# Shaping a minibinder against an amidase

The target is N-acetylmuramoyl-L-alanine amidase, an enzyme that cleaves bacterial cell wall material.

Target sequence: MKFMLDAGHGYNTPGKRSPDGFKEYEFNRAVASYAKESLLTYQNVTVYFAHSDKNDVPLKQRTDFANSLGVDVYVSIHANAAGNGTAWVDAEGIETYIHTSKPKESLALAKKVQASLINKTGVKDRGVKTADFHVLRESSMTAILIECGFMTSRRDIKLLRSDYYRKACAEAIVKALAQQYGLKAKPKPAPAKPPAAKPAPAMPAPAEPATPPSKPSEDLHKVQVGAFSDRKNAEELVKQLKKAGFDASIL

Starting binder, a three-helix minibinder of 67 residues: MLTREELYKKIQAVLFLLYVAASDAGDNEAAKELMAAMKAVRKLMGLDDGDDSMDQLDREKKKARGA

Predicted complex (target, then binder):
Amino acid sequence: MKFMLDAGHGYNTPGKRSPDGFKEYEFNRAVASYAKESLLTYQNVTVYFAHSDKNDVPLKQRTDFANSLGVDVYVSIHANAAGNGTAWVDAEGIETYIHTSKPKESLALAKKVQASLINKTGVKDRGVKTADFHVLRESSMTAILIECGFMTSRRDIKLLRSDYYRKACAEAIVKALAQQYGLKAKPKPAPAKPPAAKPAPAMPAPAEPATPPSKPSEDLHKVQVGAFSDRKNAEELVKQLKKAGFDASIL
Amino acid sequence: MLTREELYKKIQAVLFLLYVAASDAGDNEAAKELMAAMKAVRKLMGLDDGDDSMDQLDREKKKARGA
């Protein structure tokens, strides 16, 4: 299955802050990164990001990318703000949005995600809601948008700053995805005598084929364009990129 | 044979990946050119609606909360 994770906004997006200057993107990116790591522990999973680490990606380019790839599920990760975001207010809690057309698959997923988040975090349940947001309207696949708490809430902002809370949100989201789509965990390695080194967790597929790079004049700047729990899925992306005329390899 | 629409979708996906790579590496000149290329392809696909969409979500959220 192909998942698009979307850390809402970007590092330099003005106006999406708490009254004390906390940037929404810091939360959104952390949750997206933890959710990717957790998803990659399942079989037959591919994860893409609709965002960049440095610059804001416009909404149109985010949905164009997902639609062009034909991903199966789009998950947008946000933190909420009440009013203009400059004052502390009482509004608090978690809500999950689907498009106003109430697609059946999106509604089923949003209910599981919302319940999983509330069960994991104990934060106030604001329920599943509908809205005509760009990412929900313009995505050609099942899409949800999650508001993981209010940056304008003195209670919620402490959670949004917490790495523990960011991990909890990611685990809750991924648990709901695994439940909705019947994702199966990768086989655990058999217990082994301790050798000199621990087994690493399942990272995106291992290094390039055994062919060595040819010479120092090929100090190539490489781009990782995907992360996969199954090498066959990484091989399929490499095949698609080669069809498009690019050199591609598995790292 | 790929259709014109299928070819445009493939180009968009590749341009996006190149844009993210340039952006993440701090190559702002390349990122600017790649964003311009994505916008040009979007226009050729007939999808240019003219809105700079970063602020659009904030306006949509304000609408959804009500006055």

The site spans the target helix bearing Gln61 and Phe65, the loop around Ser52, a pocket lined by His78, Phe133 and Glu147, and a patch near Phe246. No experiment stands behind these structures or outcomes; all are computed predictions.

## The faces of the three helices

Q: We begin by changing binder methionine 54 to leucine. The methionine, in helix 3, rests on target His9 and Asp56. Is binding tighter or looser?

A: Looser, by prediction, and no reliable pose emerges. A branched side chain may fit poorly where flexible methionine can bend into place.

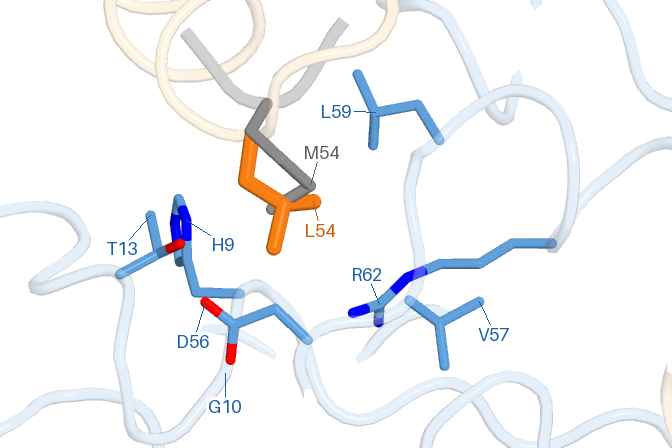
Methionine 54 to leucine near target His9 and Asp56, with the old side chain gray, the new one orange and target residues blue. Here and below, any dashes link polar atoms that lie close in one sampled model; the description keeps to bonds found in a majority of the models.

Q: Binder Ala13, in helix 1, touches target Phe65. How does alanine 13 to valine compare with the best design so far?

A: It outperforms it in predicted affinity, and we keep it. Valine reaches target Ser68 and Leu69 as well as Phe65, probably filling a mostly hydrophobic space that alanine leaves open.

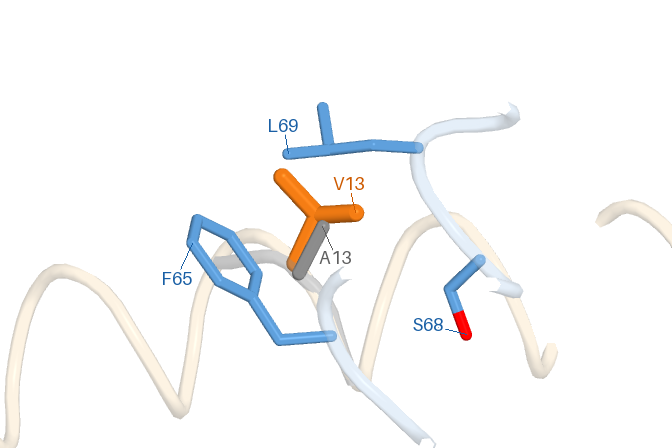
Alanine 13 to valine beside target Phe65, Ser68 and Leu69, with the old binder overlaid on the new pose.

Q: Binder Asn28, in helix 2, only grazes target Asn55. Is asparagine 28 to leucine a gain, a loss or neutral?

A: Neutral for predicted binding, and we leave it behind. Leucine also just brushes that residue, so the position seems too peripheral to matter much.

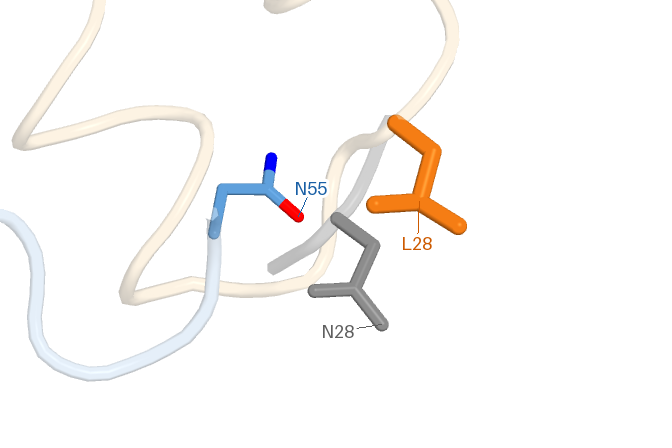
Asparagine 28 to leucine near target Asn55.

Q: Binder Ile11 lies on target Val225, Gln12 skims target Asp64 and Ser68, and Leu57 sits against target Leu59 and Phe133. With isoleucine 11 to leucine, glutamine 12 to glutamate and leucine 57 to lysine, would the binder hold more firmly?

A: No, far less firmly in the prediction, with no dependable pose. Lysine may put a charge among hydrophobic groups, and glutamate may repel target Asp64, but this step cannot separate the causes.

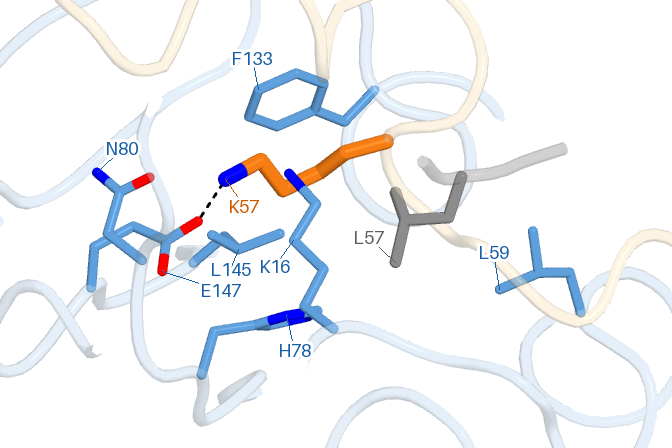
Leucine 57 to lysine among target Leu59, His78, Phe133 and Leu145.

Q: Binder Ser23 hydrogen-bonds to target Ser52 and Asn55, and binder Asn28 and Ala31 graze the latter. True or false: serine 23 to proline, asparagine 28 to methionine and alanine 31 to phenylalanine together weaken binding?

A: True, predicted binding is much weaker. The pose moves: proline meets target Lys54 and Asn55 without serine's hydrogen bonds, phenylalanine leans on target Asn55, and methionine finds no lasting partner. Proline may also distort helix 1, though it is not tested alone.

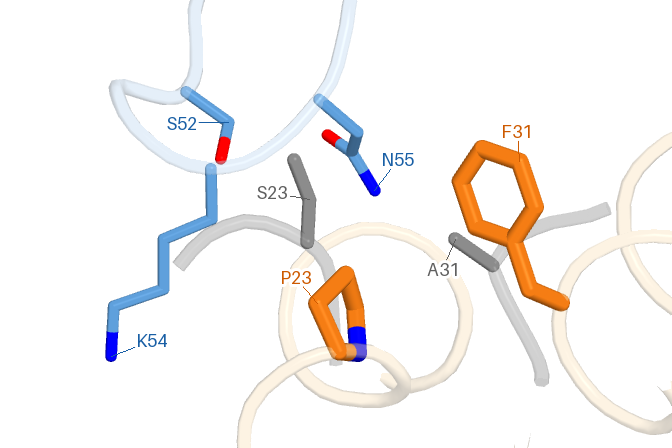
Serine 23 to proline and alanine 31 to phenylalanine by target Ser52, Lys54 and Asn55.

Q: Binder Glu33 has no stable partner, Met38 touches target Gln61, and Lys61 engages target His78, Phe133 and Glu147. Could glutamate 33 to glutamine, methionine 38 to leucine and lysine 61 to arginine weaken the interaction?

A: Yes, a large loss is predicted, and the trio is dropped. Glutamine reaches target Lys243 and Ala244, leucine adds target Phe65, and arginine adds target Glu24 and Ala79. Yet the binder shifts, and its Val13 leaves target Phe65 while its Phe16 leaves target Val57. That displacement may outweigh the additions.

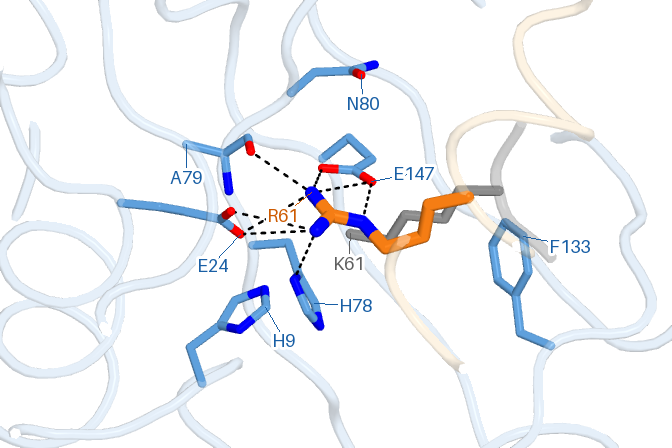
Lysine 61 to arginine among target Glu24, His78, Phe133 and Glu147.

Q: Binder Leu15, in helix 1, makes no consistent target contact. Does leucine 15 to alanine tighten or loosen binding?

A: Neither; predicted binding is about the same, and leucine stays. Alanine has no partner either, suggesting that this side chain contributes little to the interface.

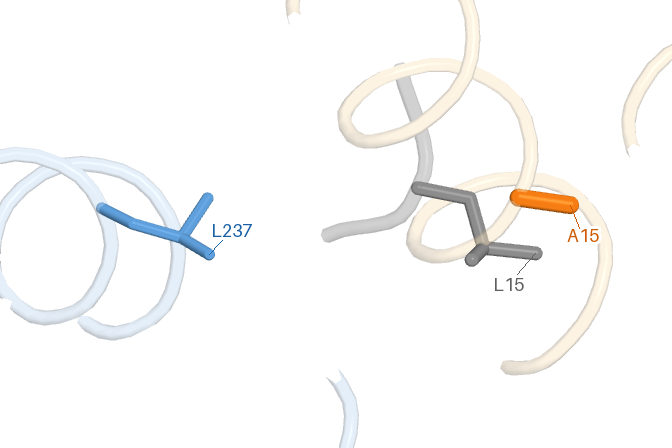
Leucine 15 to alanine, shown with target Leu237.

## The loop before helix 3 and the polar contacts

Q: Binder Gln12 skims target Asp64 and Ser68, Asp52 lies on target Pro58 and Lys60 with a backbone bond to Leu59, and Lys61 pairs with target Glu147. How do glutamine 12 to tyrosine, aspartate 52 to methionine and lysine 61 to arginine compare with the best design so far?

A: They surpass it in predicted affinity, and all three go forward. Tyrosine covers target Gln61, Asp64 and Phe65 and hydrogen-bonds to that aspartate. Methionine keeps the backbone bond and lies against target Leu59, Lys60 and His134. Arginine's broad charged tip bridges target Glu24 and Glu147. Each plausibly helps, but arginine makes the same contacts in the earlier losing trio, so they alone do not settle the outcome.

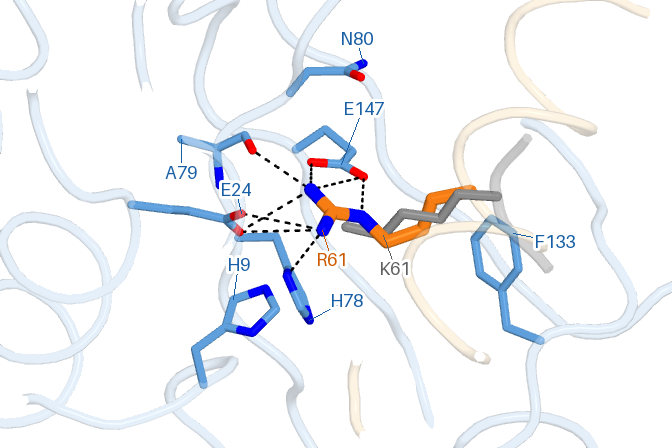
Lysine 61 to arginine with target Glu24, His78, Ala79 and Glu147.

Q: Binder Val13 nestles against target Phe65, Ser68 and Leu69; Asp24 hydrogen-bonds to the target's Ser52 loop; Met54 contacts target Gly8, His9, Asp56, Leu59 and Arg62. Gain, loss or neutral for valine 13 to tyrosine, aspartate 24 to glutamine and methionine 54 to glutamine?

A: A large predicted loss, without a trustworthy pose. Tyrosine may be too bulky, and the glutamines may disrupt the loop bonds and methionine's packing. We cannot single one out.

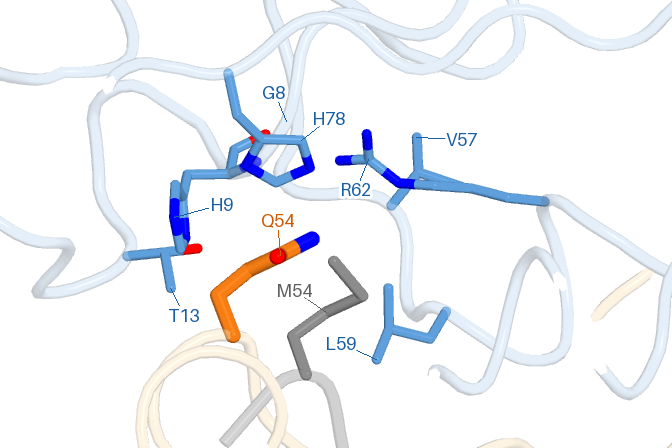
Methionine 54 to glutamine near target Gly8, His9, Leu59 and Arg62.

Q: Binder Ala21, in helix 1, now touches target Val223. With alanine 21 to aspartate, would the grip be firmer?

A: No, it is computed to be less firm. Aspartate loses that contact, and binder Tyr12 loses its hydrogen bond to target Asp64. A charge probably suits this hydrophobic neighbor poorly.

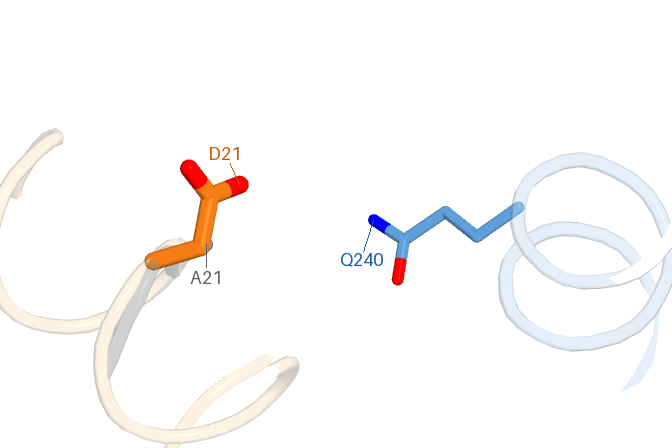
Alanine 21 to aspartate near target Gln240, with the old binder overlaid on the new pose.

## Around target Phe65 and Phe133

Q: Binder Phe16, midway along helix 1, lies against target Ala50, Val57, Gln61 and Phe65. True or false: phenylalanine 16 to isoleucine makes a weaker binder?

A: True, far weaker by prediction, and no convincing pose remains. Isoleucine is hydrophobic too, so the ring's reach and flat shape seem to matter.

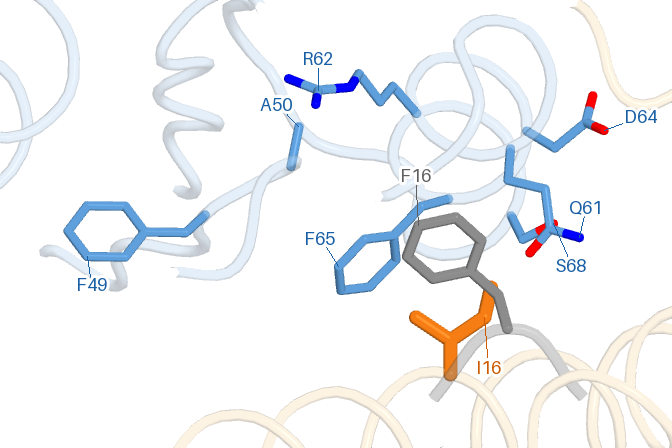
Phenylalanine 16 to isoleucine amid target Ala50, Gln61 and Phe65.

Q: Binder Val13 and Phe16 share target Phe65, while binder Ser53 brushes target Leu59. Could valine 13 to tyrosine, phenylalanine 16 to glutamine and serine 53 to isoleucine weaken the interaction?

A: Yes, severely, according to the prediction, which settles on no reliable pose. Losing the ring at 16 could suffice, given the previous step; crowding at 13 may contribute.

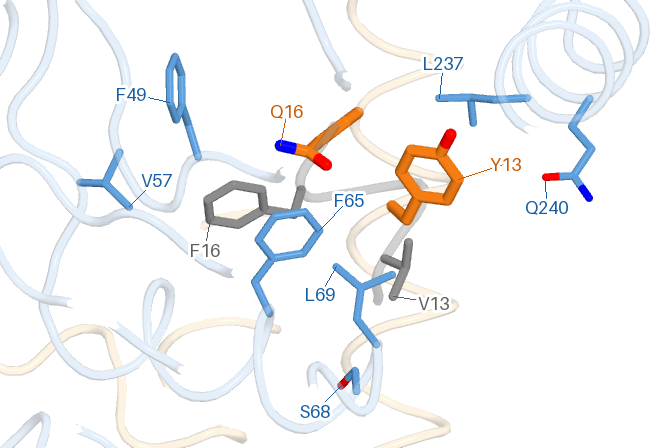
Phenylalanine 16 to glutamine and valine 13 to tyrosine near target Val57, Phe65 and Leu69, with the variant overlaid on the earlier pose.

Q: Binder Ala64, in helix 3, rests on target Tyr97 and Phe133. Does alanine 64 to glycine bind more tightly or more loosely?

A: More loosely, we predict. Glycine only grazes target Tyr97. Removing the methyl group likely costs both packing and helix stability.

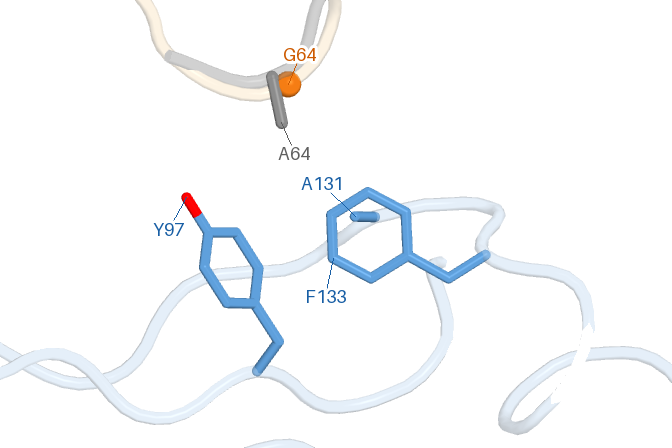
Alanine 64 to glycine beside target Tyr97 and Phe133.

Q: Binder Phe16 still contacts target Ala50, Val57, Gln61 and Phe65, Glu33 has no partner, and Met38 touches target Gln61. How do phenylalanine 16 to tyrosine, glutamate 33 to glutamine and methionine 38 to leucine compare with the best design so far?

A: They exceed it in predicted affinity, and we keep all three. Tyrosine preserves most of the ring's packing and hydrogen-bonds to the backbone of target Ala50. Glutamine stays free, leucine stays on target Gln61, and helix 1 gains contacts with target Leu241 and Phe246. The hydroxyl is a tempting explanation, but no step isolates it. The mutations at 33 and 38 also belong to an earlier losing trio, so context seems to matter.

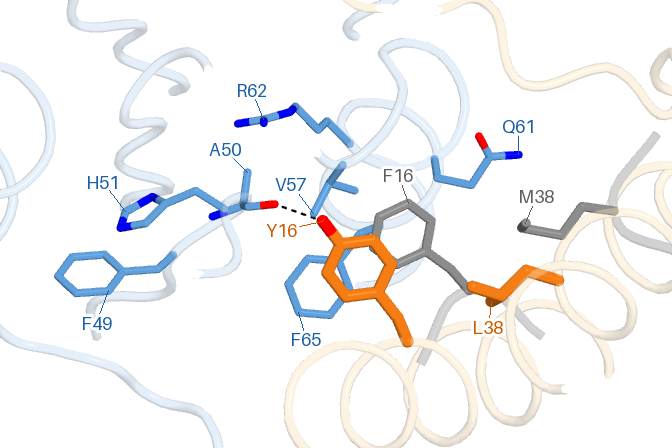
Phenylalanine 16 to tyrosine and methionine 38 to leucine near target Ala50, Val57, Gln61 and Phe65.

## The binder's connecting loops

Q: Binder Asp27, in the loop after helix 1, has no regular target partner. Is aspartate 27 to leucine a gain, a loss or neutral?

A: A predicted loss. Leucine has no partner either, so local contacts do not explain it. Helix 1 loses contacts with target Leu241 and Phe246, perhaps because the turn changes.

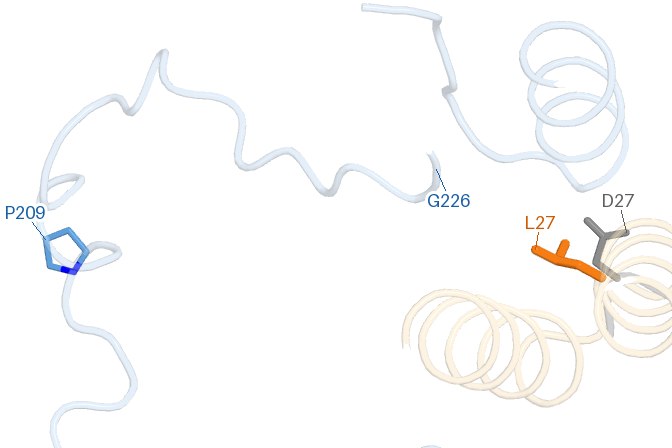
Aspartate 27 to leucine, shown with target Pro209 and Gly226.

Q: Binder Ala30 makes no lasting contact, Met45 grazes target Ser68, and Met52 lies on target Leu59, Lys60 and His134. With alanine 30 to serine, methionine 45 to asparagine and methionine 52 to glutamine, would the binder hold more firmly?

A: No, predicted binding falls sharply. Serine and asparagine find no partners. Glutamine retains the backbone bond to target Leu59 but packs only against target Lys60. Lost hydrophobic contact may contribute, as may a less stable helix 2.

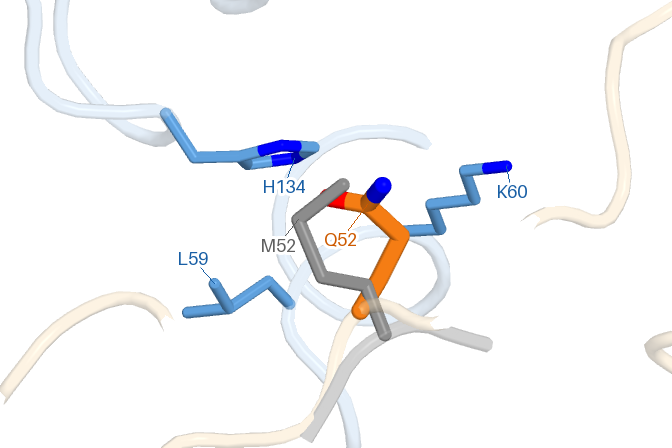
Methionine 52 to glutamine by target Leu59, Lys60 and His134.

## What this target wants

The best design overall, predicted to bind far better than the start, carries Tyr12, Val13, Tyr16, Gln33, Leu38, Met52 and Arg61: MLTREELYKKIYVVLYLLYVAASDAGDNEAAKQLMAALKAVRKLMGLDDGDMSMDQLDRERKKARGA

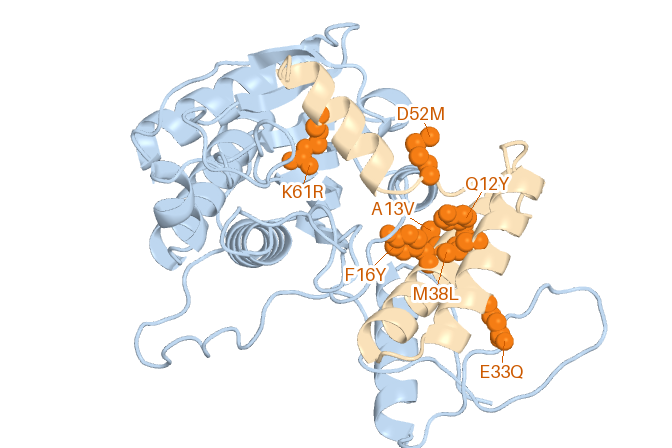
The whole final complex, with the target pale blue, the binder pale orange and side chains that differ from the start as orange spheres.

Along binder helix 1, the predictions favor an aromatic ring at 16 and a compact valine at 13, both against target Phe65, with Ala21 left uncharged. The favored design also has Tyr12 bonding to target Asp64, and Ser23 and Asp24 bonding to the target's Ser52 loop.

In and just before binder helix 3, they favor methionine at 54 and alanine at 64. Hydrophobic Met52 and Leu57 lie on target Leu59, and Arg61 reaches target Glu24 and Glu147, though these three are only tested in combinations.

The predictions argue against isoleucine at 16, leucine at 27 or 54, aspartate at 21 and glycine at 64. With less certainty, they also disfavor tyrosine at 13, proline at 23 and lysine at 57.